Edits to a minibinder against an unannotated Actinomycetota protein

The target is an unannotated protein from Actinomycetota.

Target sequence: MDDNGYLAITDRIKDMFIVGGFNAYPAEIENALLTHPSVAQVAVVGQPDDRLGEVGHAFVVLRTEQTVSEQELIEWSRQCMANYKVPRHVTFVDLLPLNASGKVLKYELRARTLG

Starting binder sequence: SSFLEKFAENAYDLFKSPEEYLDAMAEQFKDPYAKKRIKEELKKTKGKELKKILDNFKILKEIFKEQGVKDLKIIEEMIEVLKEMIKQQ

Co-folded model of the target and the binder:
Amino acid sequence: MDDNGYLAITDRIKDMFIVGGFNAYPAEIENALLTHPSVAQVAVVGQPDDRLGEVGHAFVVLRTEQTVSEQELIEWSRQCMANYKVPRHVTFVDLLPLNASGKVLKYELRARTLG
Amino acid sequence: SSFLEKFAENAYDLFKSPEEYLDAMAEQFKDPYAKKRIKEELKKTKGKELKKILDNFKILKEIFKEQGVKDLKIIEEMIEVLKEMIKQQ
């Protein structure tokens, strides 16, 4: 319909990862996680997994003075998304790495999941 | 029956229910990029392995049927896709 629709689809595909044969789209998972009252910012990437090929890894910036554990956030996520979309890893960070235009540098985050 | 049990157990590990699994499959078929990727991956699969995948879906369908799942259309559609792909090899 519009030119922005094509660009959005292309970006969605570049960030896509595959969990047990199912396409997972970080933006969908991120939008769900942002509804959690303790979450200020989030970025989701695919991480290699021996059994599933890839699983989701969420890098989370918490709101000021908020706390939530990895396990609590994962369990909360199970209630709001299909289980294959639920991140299997959560890392809490002070800042997400951004480029000059404010876009998250997911390449940097993916590198952190490798080791 | 160890393979069948592992396949069913892995389905529950990845999904909360048969209905969630089947809904996720339906979403993939509606997504043209997911559908294309899945078909391309299956086309690269050798005939023996493709037949094994087909047999596994047939067994999974019967397991879901025995568990009372009412709508099996999407798994039936996957079975038909796999049959056609095997026919063309």

All structures and outcomes here are computed predictions, and none has been confirmed by experiment.

1. Binder Glu20, in helix 2, rests against target Ala82 and hydrogen-bonds to the backbone of target Asn83. What follows from changing glutamate 20 to asparagine? Predicted affinity decreases, and the starting design stays. No reliable pose emerges, but the shorter side chain may fail to reach that backbone.

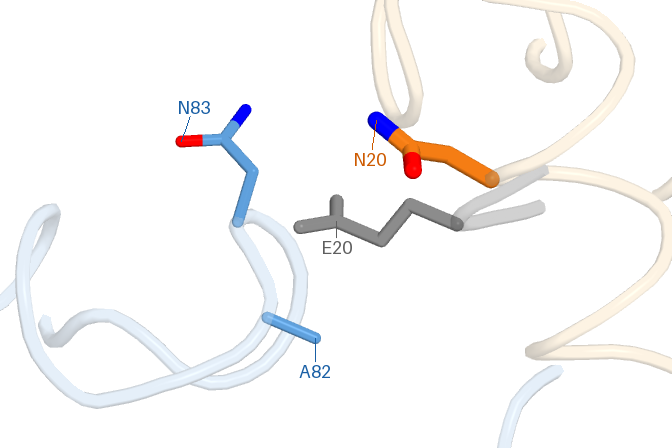
Glutamate 20 to asparagine beside target Ala82 and Asn83, with the old side chain gray, the new one orange and target residues blue. Only one of the repeated predictions is pictured each time, with dashes for its possible hydrogen bonds; some don't hold up in repeat predictions, and the text doesn't count them.

2. Binder loop residue Lys16 hydrogen-bonds to the backbones of target Arg78 and Met81, near Glu20's partners. How do lysine 16 to tryptophan and glutamate 20 to tyrosine fare together? The pair is strongly disfavored by the calculation. Its placement is uncertain, though bulky rings plausibly make poor substitutes for flexible side chains that reach backbone groups.

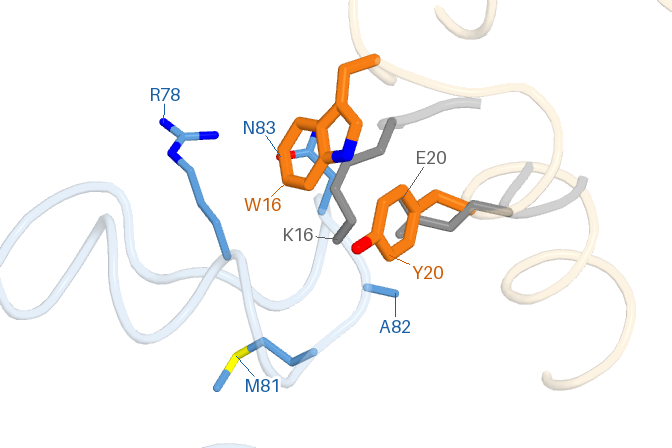
Lysine 16 to tryptophan and glutamate 20 to tyrosine, with target Arg78, Met81, Ala82 and Asn83.

3. What about alanine 24 to glycine, where binder helix 2 meets target Phe22 and Tyr84? This design is predicted to bind far worse and has no dependable pose. Removing the methyl group probably costs packing against the rings, and glycine may also weaken the helix.

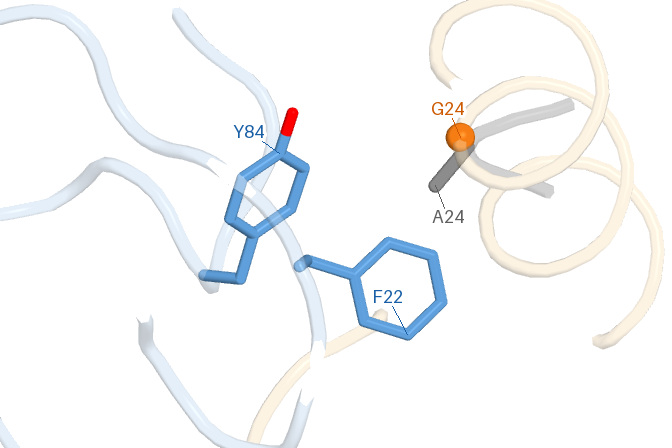
Alanine 24 to glycine, with target Phe22 and Tyr84.

4. Binder Leu14, in helix 1, touches target Leu52 and Tyr84, and its backbone bonds to Asn83. Binder Arg37, in helix 3, lies against target Ile18 and hydrogen-bonds to Asn23 and the Gly21 backbone. What do leucine 14 to methionine and arginine 37 to glutamine do? They underperform the start in silico. Without a trustworthy pose, neither edit can be singled out.

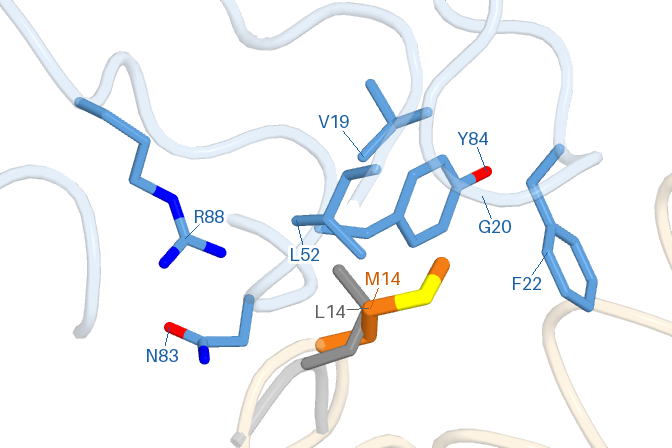
Leucine 14 to methionine, with target residues including Leu52, Asn83 and Tyr84.

5. Binder Glu27, in helix 2, forms a salt bridge with target Lys85, while binder Ile38, in helix 3, has no steady target contact. What if glutamate 27 to aspartate and isoleucine 38 to alanine accompany leucine 14 to lysine? Predicted affinity decreases sharply, leaving no reliable pose. A charge in Leu14's nonpolar surroundings is one possible cause among the three edits.

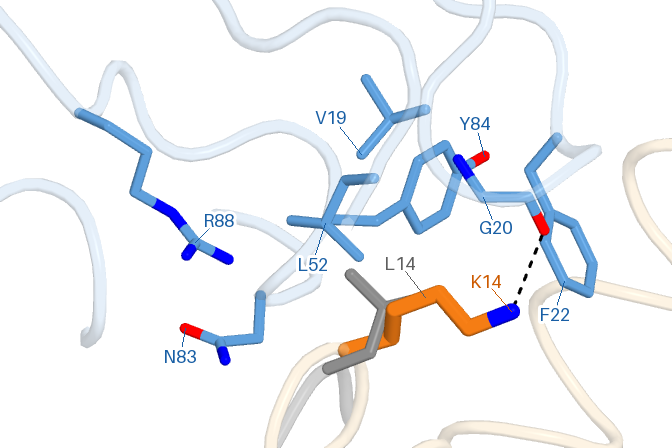
Leucine 14 to lysine, with target residues including Phe22, Leu52 and Tyr84.

6. How does arginine 37 to isoleucine fare, at the position facing target Ile18, Gly21 and Asn23? It is heavily disfavored by the calculation. The new contacts are uncertain, but isoleucine's short, nonpolar side chain cannot supply arginine's hydrogen bonds, which likely matters.

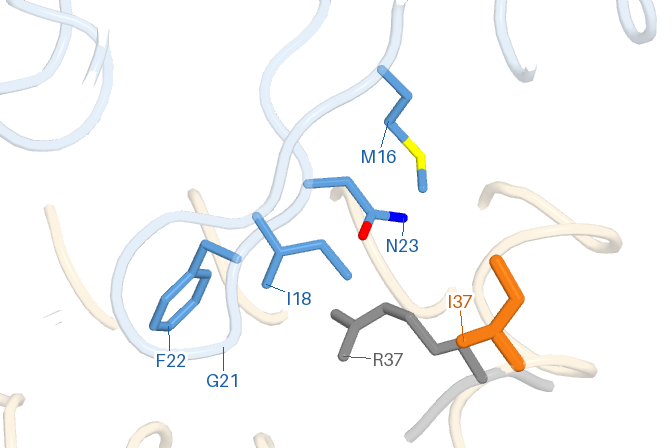
Arginine 37 to isoleucine, with target residues including Ile18, Gly21 and Asn23.

7. Binder Gln28, in helix 2, touches target Phe22 and Asn23 and bonds to the latter's backbone. What comes of glutamine 28 to threonine with glutamate 20 to aspartate, beside target Asn83? The pair is predicted to bind worse, so the start remains the best design so far. No pose is dependable, though both edits shorten side chains that may need their reach.

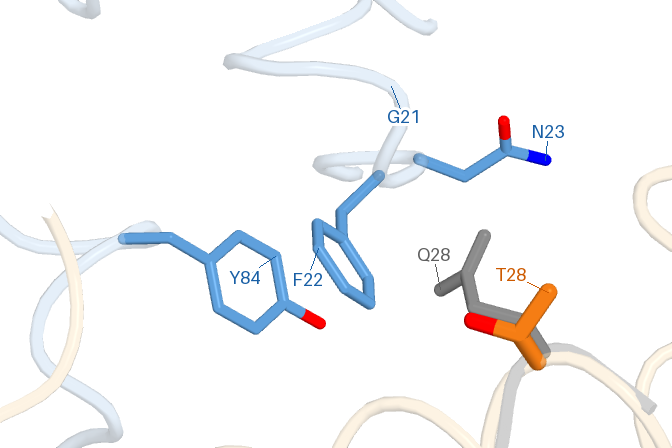
Glutamine 28 to threonine, with target Gly21, Phe22, Asn23 and Tyr84.

8. Binder Phe3 and Phe7, in helix 1, make no steady contact with the target. What do phenylalanine 3 to tyrosine and phenylalanine 7 to methionine bring? Predicted affinity increases, and both edits carry forward. Tyr3 lies against target Ile18 and Gly21, and Met7 against target Gly21 and Phe22. Binder Lys6 also meets target Gly20, and binder Asn10 bonds to target Arg51, suggesting that the pair engages more of helix 1.

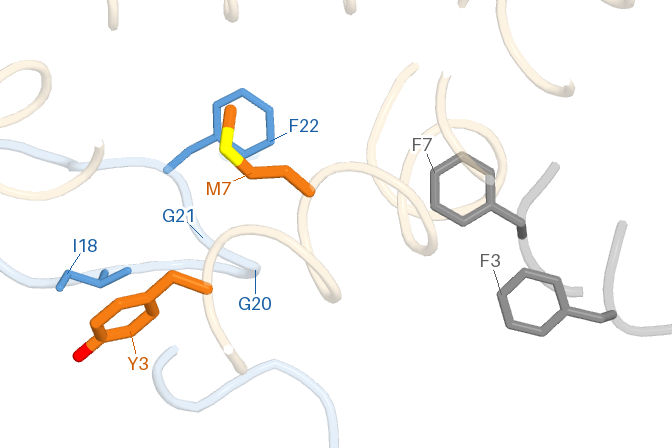
Phenylalanine 3 to tyrosine and phenylalanine 7 to methionine near target Ile18, Gly20, Gly21 and Phe22, with the old binder laid onto the new pose.

9. Besides bonding to target Arg51, binder Asn10 touches target Leu52. How does asparagine 10 to tyrosine compare? It outperforms the best design so far in silico and is kept. Yet Tyr10 only grazes Arg51, and binder Leu14 loses its backbone bond to target Asn83, so the contacts do not explain the gain.

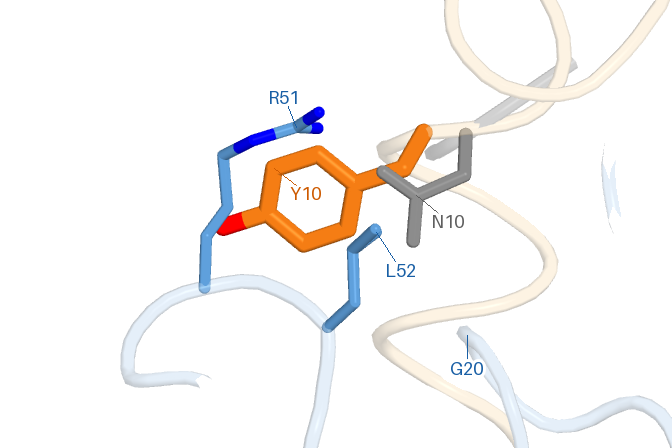
Asparagine 10 to tyrosine, with target Gly20, Arg51 and Leu52.

10. Binder Asp13, in helix 1, forms a salt bridge with target Arg51. What happens when aspartate 13 to glutamate joins alanine 24 to glycine, opposite target Phe22 and Tyr84? The combination is disfavored by the calculation and dropped. Glu13 keeps the bridge and adds a backbone bond to target Asn83, and binder Tyr10 reaches target Leu52. Gly24, however, scarcely meets Phe22, and round 3 makes it the likelier cause.

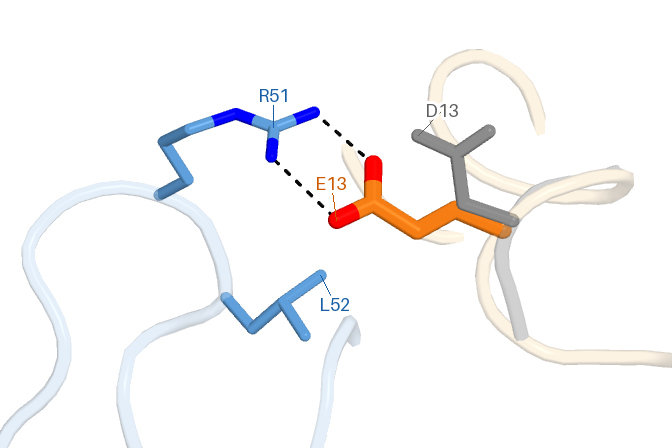
Aspartate 13 to glutamate, with target Arg51 and Leu52.

11. Binder Glu9, in helix 1, and Ile59, in helix 4, lack steady target contacts. What if aspartate 13 to glutamate comes with glutamate 9 to lysine and isoleucine 59 to lysine? This design is predicted to bind better, and all three edits stay. Glu13 retains the bridge to target Arg51, binder Lys6 bonds to that residue's backbone, and binder Tyr10 touches target Leu52. Neither new lysine steadily contacts the target, and credit cannot be assigned to one edit.

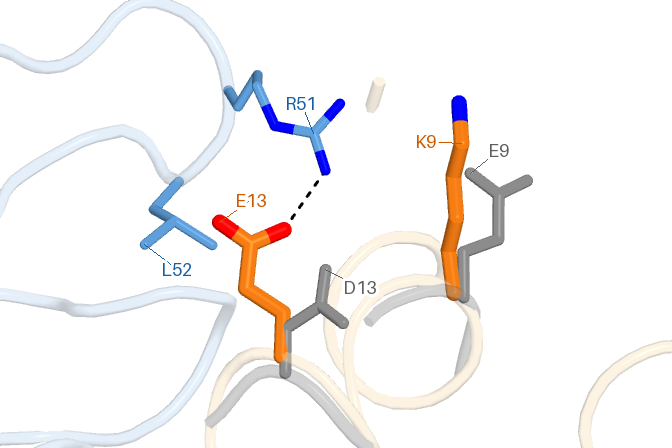
Aspartate 13 to glutamate and glutamate 9 to lysine, with target Arg51 and Leu52.

12. Binder Ala24 faces target Phe22 and Tyr84, while binder Glu77, in helix 5, has no steady target partner. How do alanine 24 to valine and glutamate 77 to asparagine fare? They are favored by the calculation and carried forward. Val24 touches both rings, binder Met25 joins in on Phe22, and binder Gln28 bonds to Tyr84, although the salt bridge to target Lys85 disappears. Valine may fill the space better, but it is not tested alone.

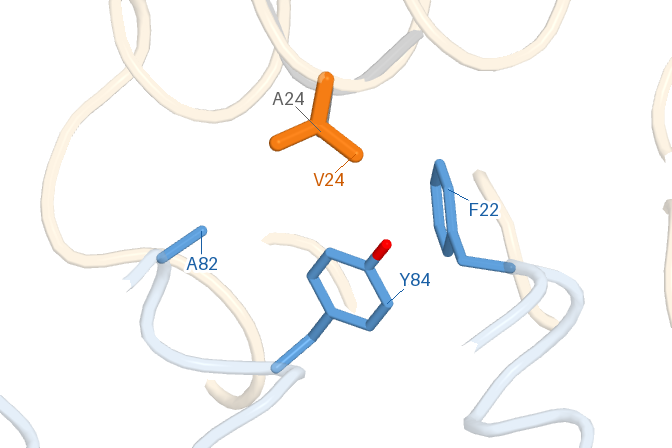
Alanine 24 to valine, with target Phe22, Ala82 and Tyr84.

13. Binder loop residue Phe15 sits against target Phe22 and Tyr84, and binder Glu27 now only brushes target Lys85. What results from phenylalanine 15 to tyrosine with glutamate 27 to valine? Predicted affinity decreases greatly, and neither is kept. Tyr15 leaves both rings and just grazes target Asn83, while Val27 has no steady contact. The added hydroxyl may be poorly accommodated in the aromatic patch, though Val27 could contribute.

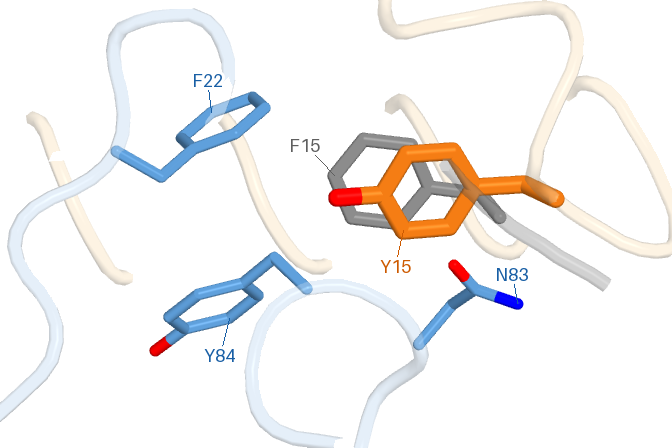
Phenylalanine 15 to tyrosine, with target Phe22, Asn83 and Tyr84.

14. Binder Glu13 pairs with target Arg51, Val24 touches both target rings, and Arg37 holds target Ile18, Gly21 and Asn23. What about glutamate 13 to alanine, valine 24 to leucine and arginine 37 to glutamine? The trio underperforms in silico by a wide margin and is discarded. Ala13 loses the salt bridge, Leu24 keeps only target Tyr84, and Gln37 keeps only the Asn23 bond. Several contacts with target Asn83 also vanish, and these losses seem to outweigh gains at target Gly21 and Met16.

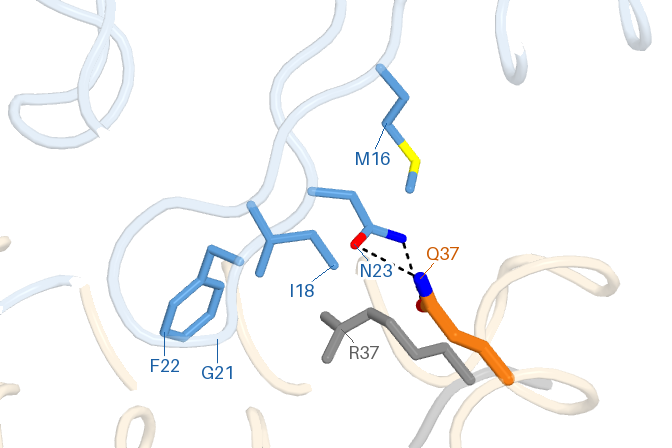
Arginine 37 to glutamine, with target residues including Ile18, Gly21 and Asn23.

15. Binder Met7 touches target Gly21 and Phe22 and shares a backbone hydrogen bond with Gly20. What follows from methionine 7 to phenylalanine with glutamate 13 to methionine, opposite target Arg51? The design is predicted to bind worse and is set aside. Phe7 keeps the packing without the bond, and Met13 merely rests on Arg51. Losing those polar contacts probably costs more than binder Leu14 gains by reaching target Val19.

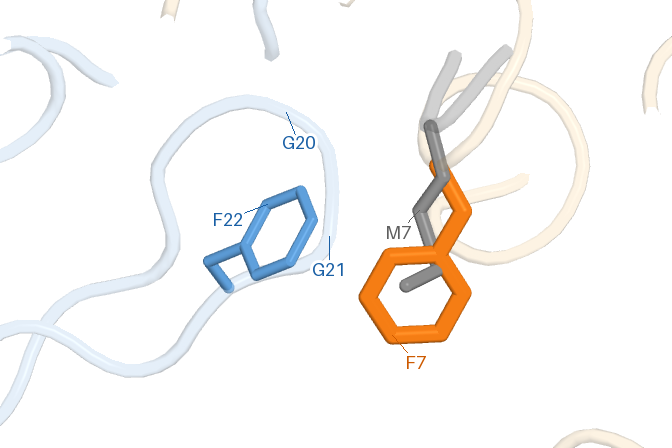
Methionine 7 to phenylalanine, with target Gly20, Gly21 and Phe22.

16. Binder Lys16 touches target Asn83 and bonds to the Arg78 and Met81 backbones, while binder Arg37 still meets target Ile18, Gly21 and Asn23. How do lysine 16 to asparagine and arginine 37 to lysine fare? The calculation strongly disfavors them. Asn16 has no steady contact, Lys37 touches only target Met16, and binder Tyr3 and Leu14 lose some contacts despite gains at target Val19 and Gly21. Positive charge alone appears not to preserve Arg37's contacts, though either edit could drive the result.

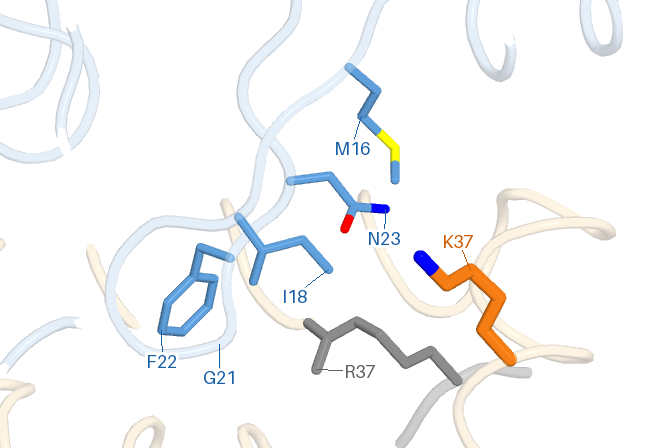
Arginine 37 to lysine, with target residues including Met16, Ile18, Gly21 and Asn23.

The overall best design comes from round 12 and is predicted to bind far better than the start. It carries Tyr3, Met7, Lys9, Tyr10, Glu13, Val24, Lys59 and Asn77.

Final binder sequence: SSYLEKMAKYAYELFKSPEEYLDVMAEQFKDPYAKKRIKEELKKTKGKELKKILDNFKKLKEIFKEQGVKDLKIIENMIEVLKEMIKQQ

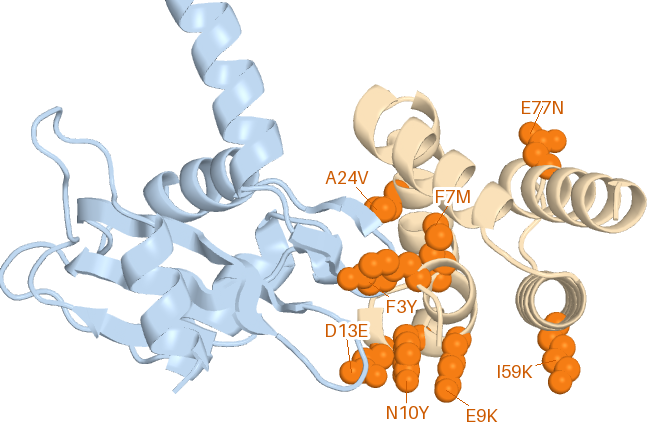
The final complex, with the target pale blue, the binder pale orange and side chains that differ from the start as orange spheres.

The predictions favor a binder that covers target Phe22 and Tyr84 with nonpolar side chains: leucine at 14, phenylalanine at 15 and a compact valine at 24. In helix 1, they favor Tyr3 and Met7 together along the target's Ile18 to Phe22 stretch, with Tyr10 and an acidic residue at 13 beside target Arg51. Around this core, they favor the long polar side chains of binder Lys16, Glu20, Gln28 and Arg37, which reach target backbone groups.

The clearest things to avoid, each disfavored alone, are asparagine at binder position 20, glycine at 24 and isoleucine at 37. Lysine at 14, tyrosine at 15, leucine at 24, a nonpolar residue at 13 and the other replacements tried at 16, 20, 28 and 37 are also disfavored, but are tested only in combinations, so their individual costs are uncertain.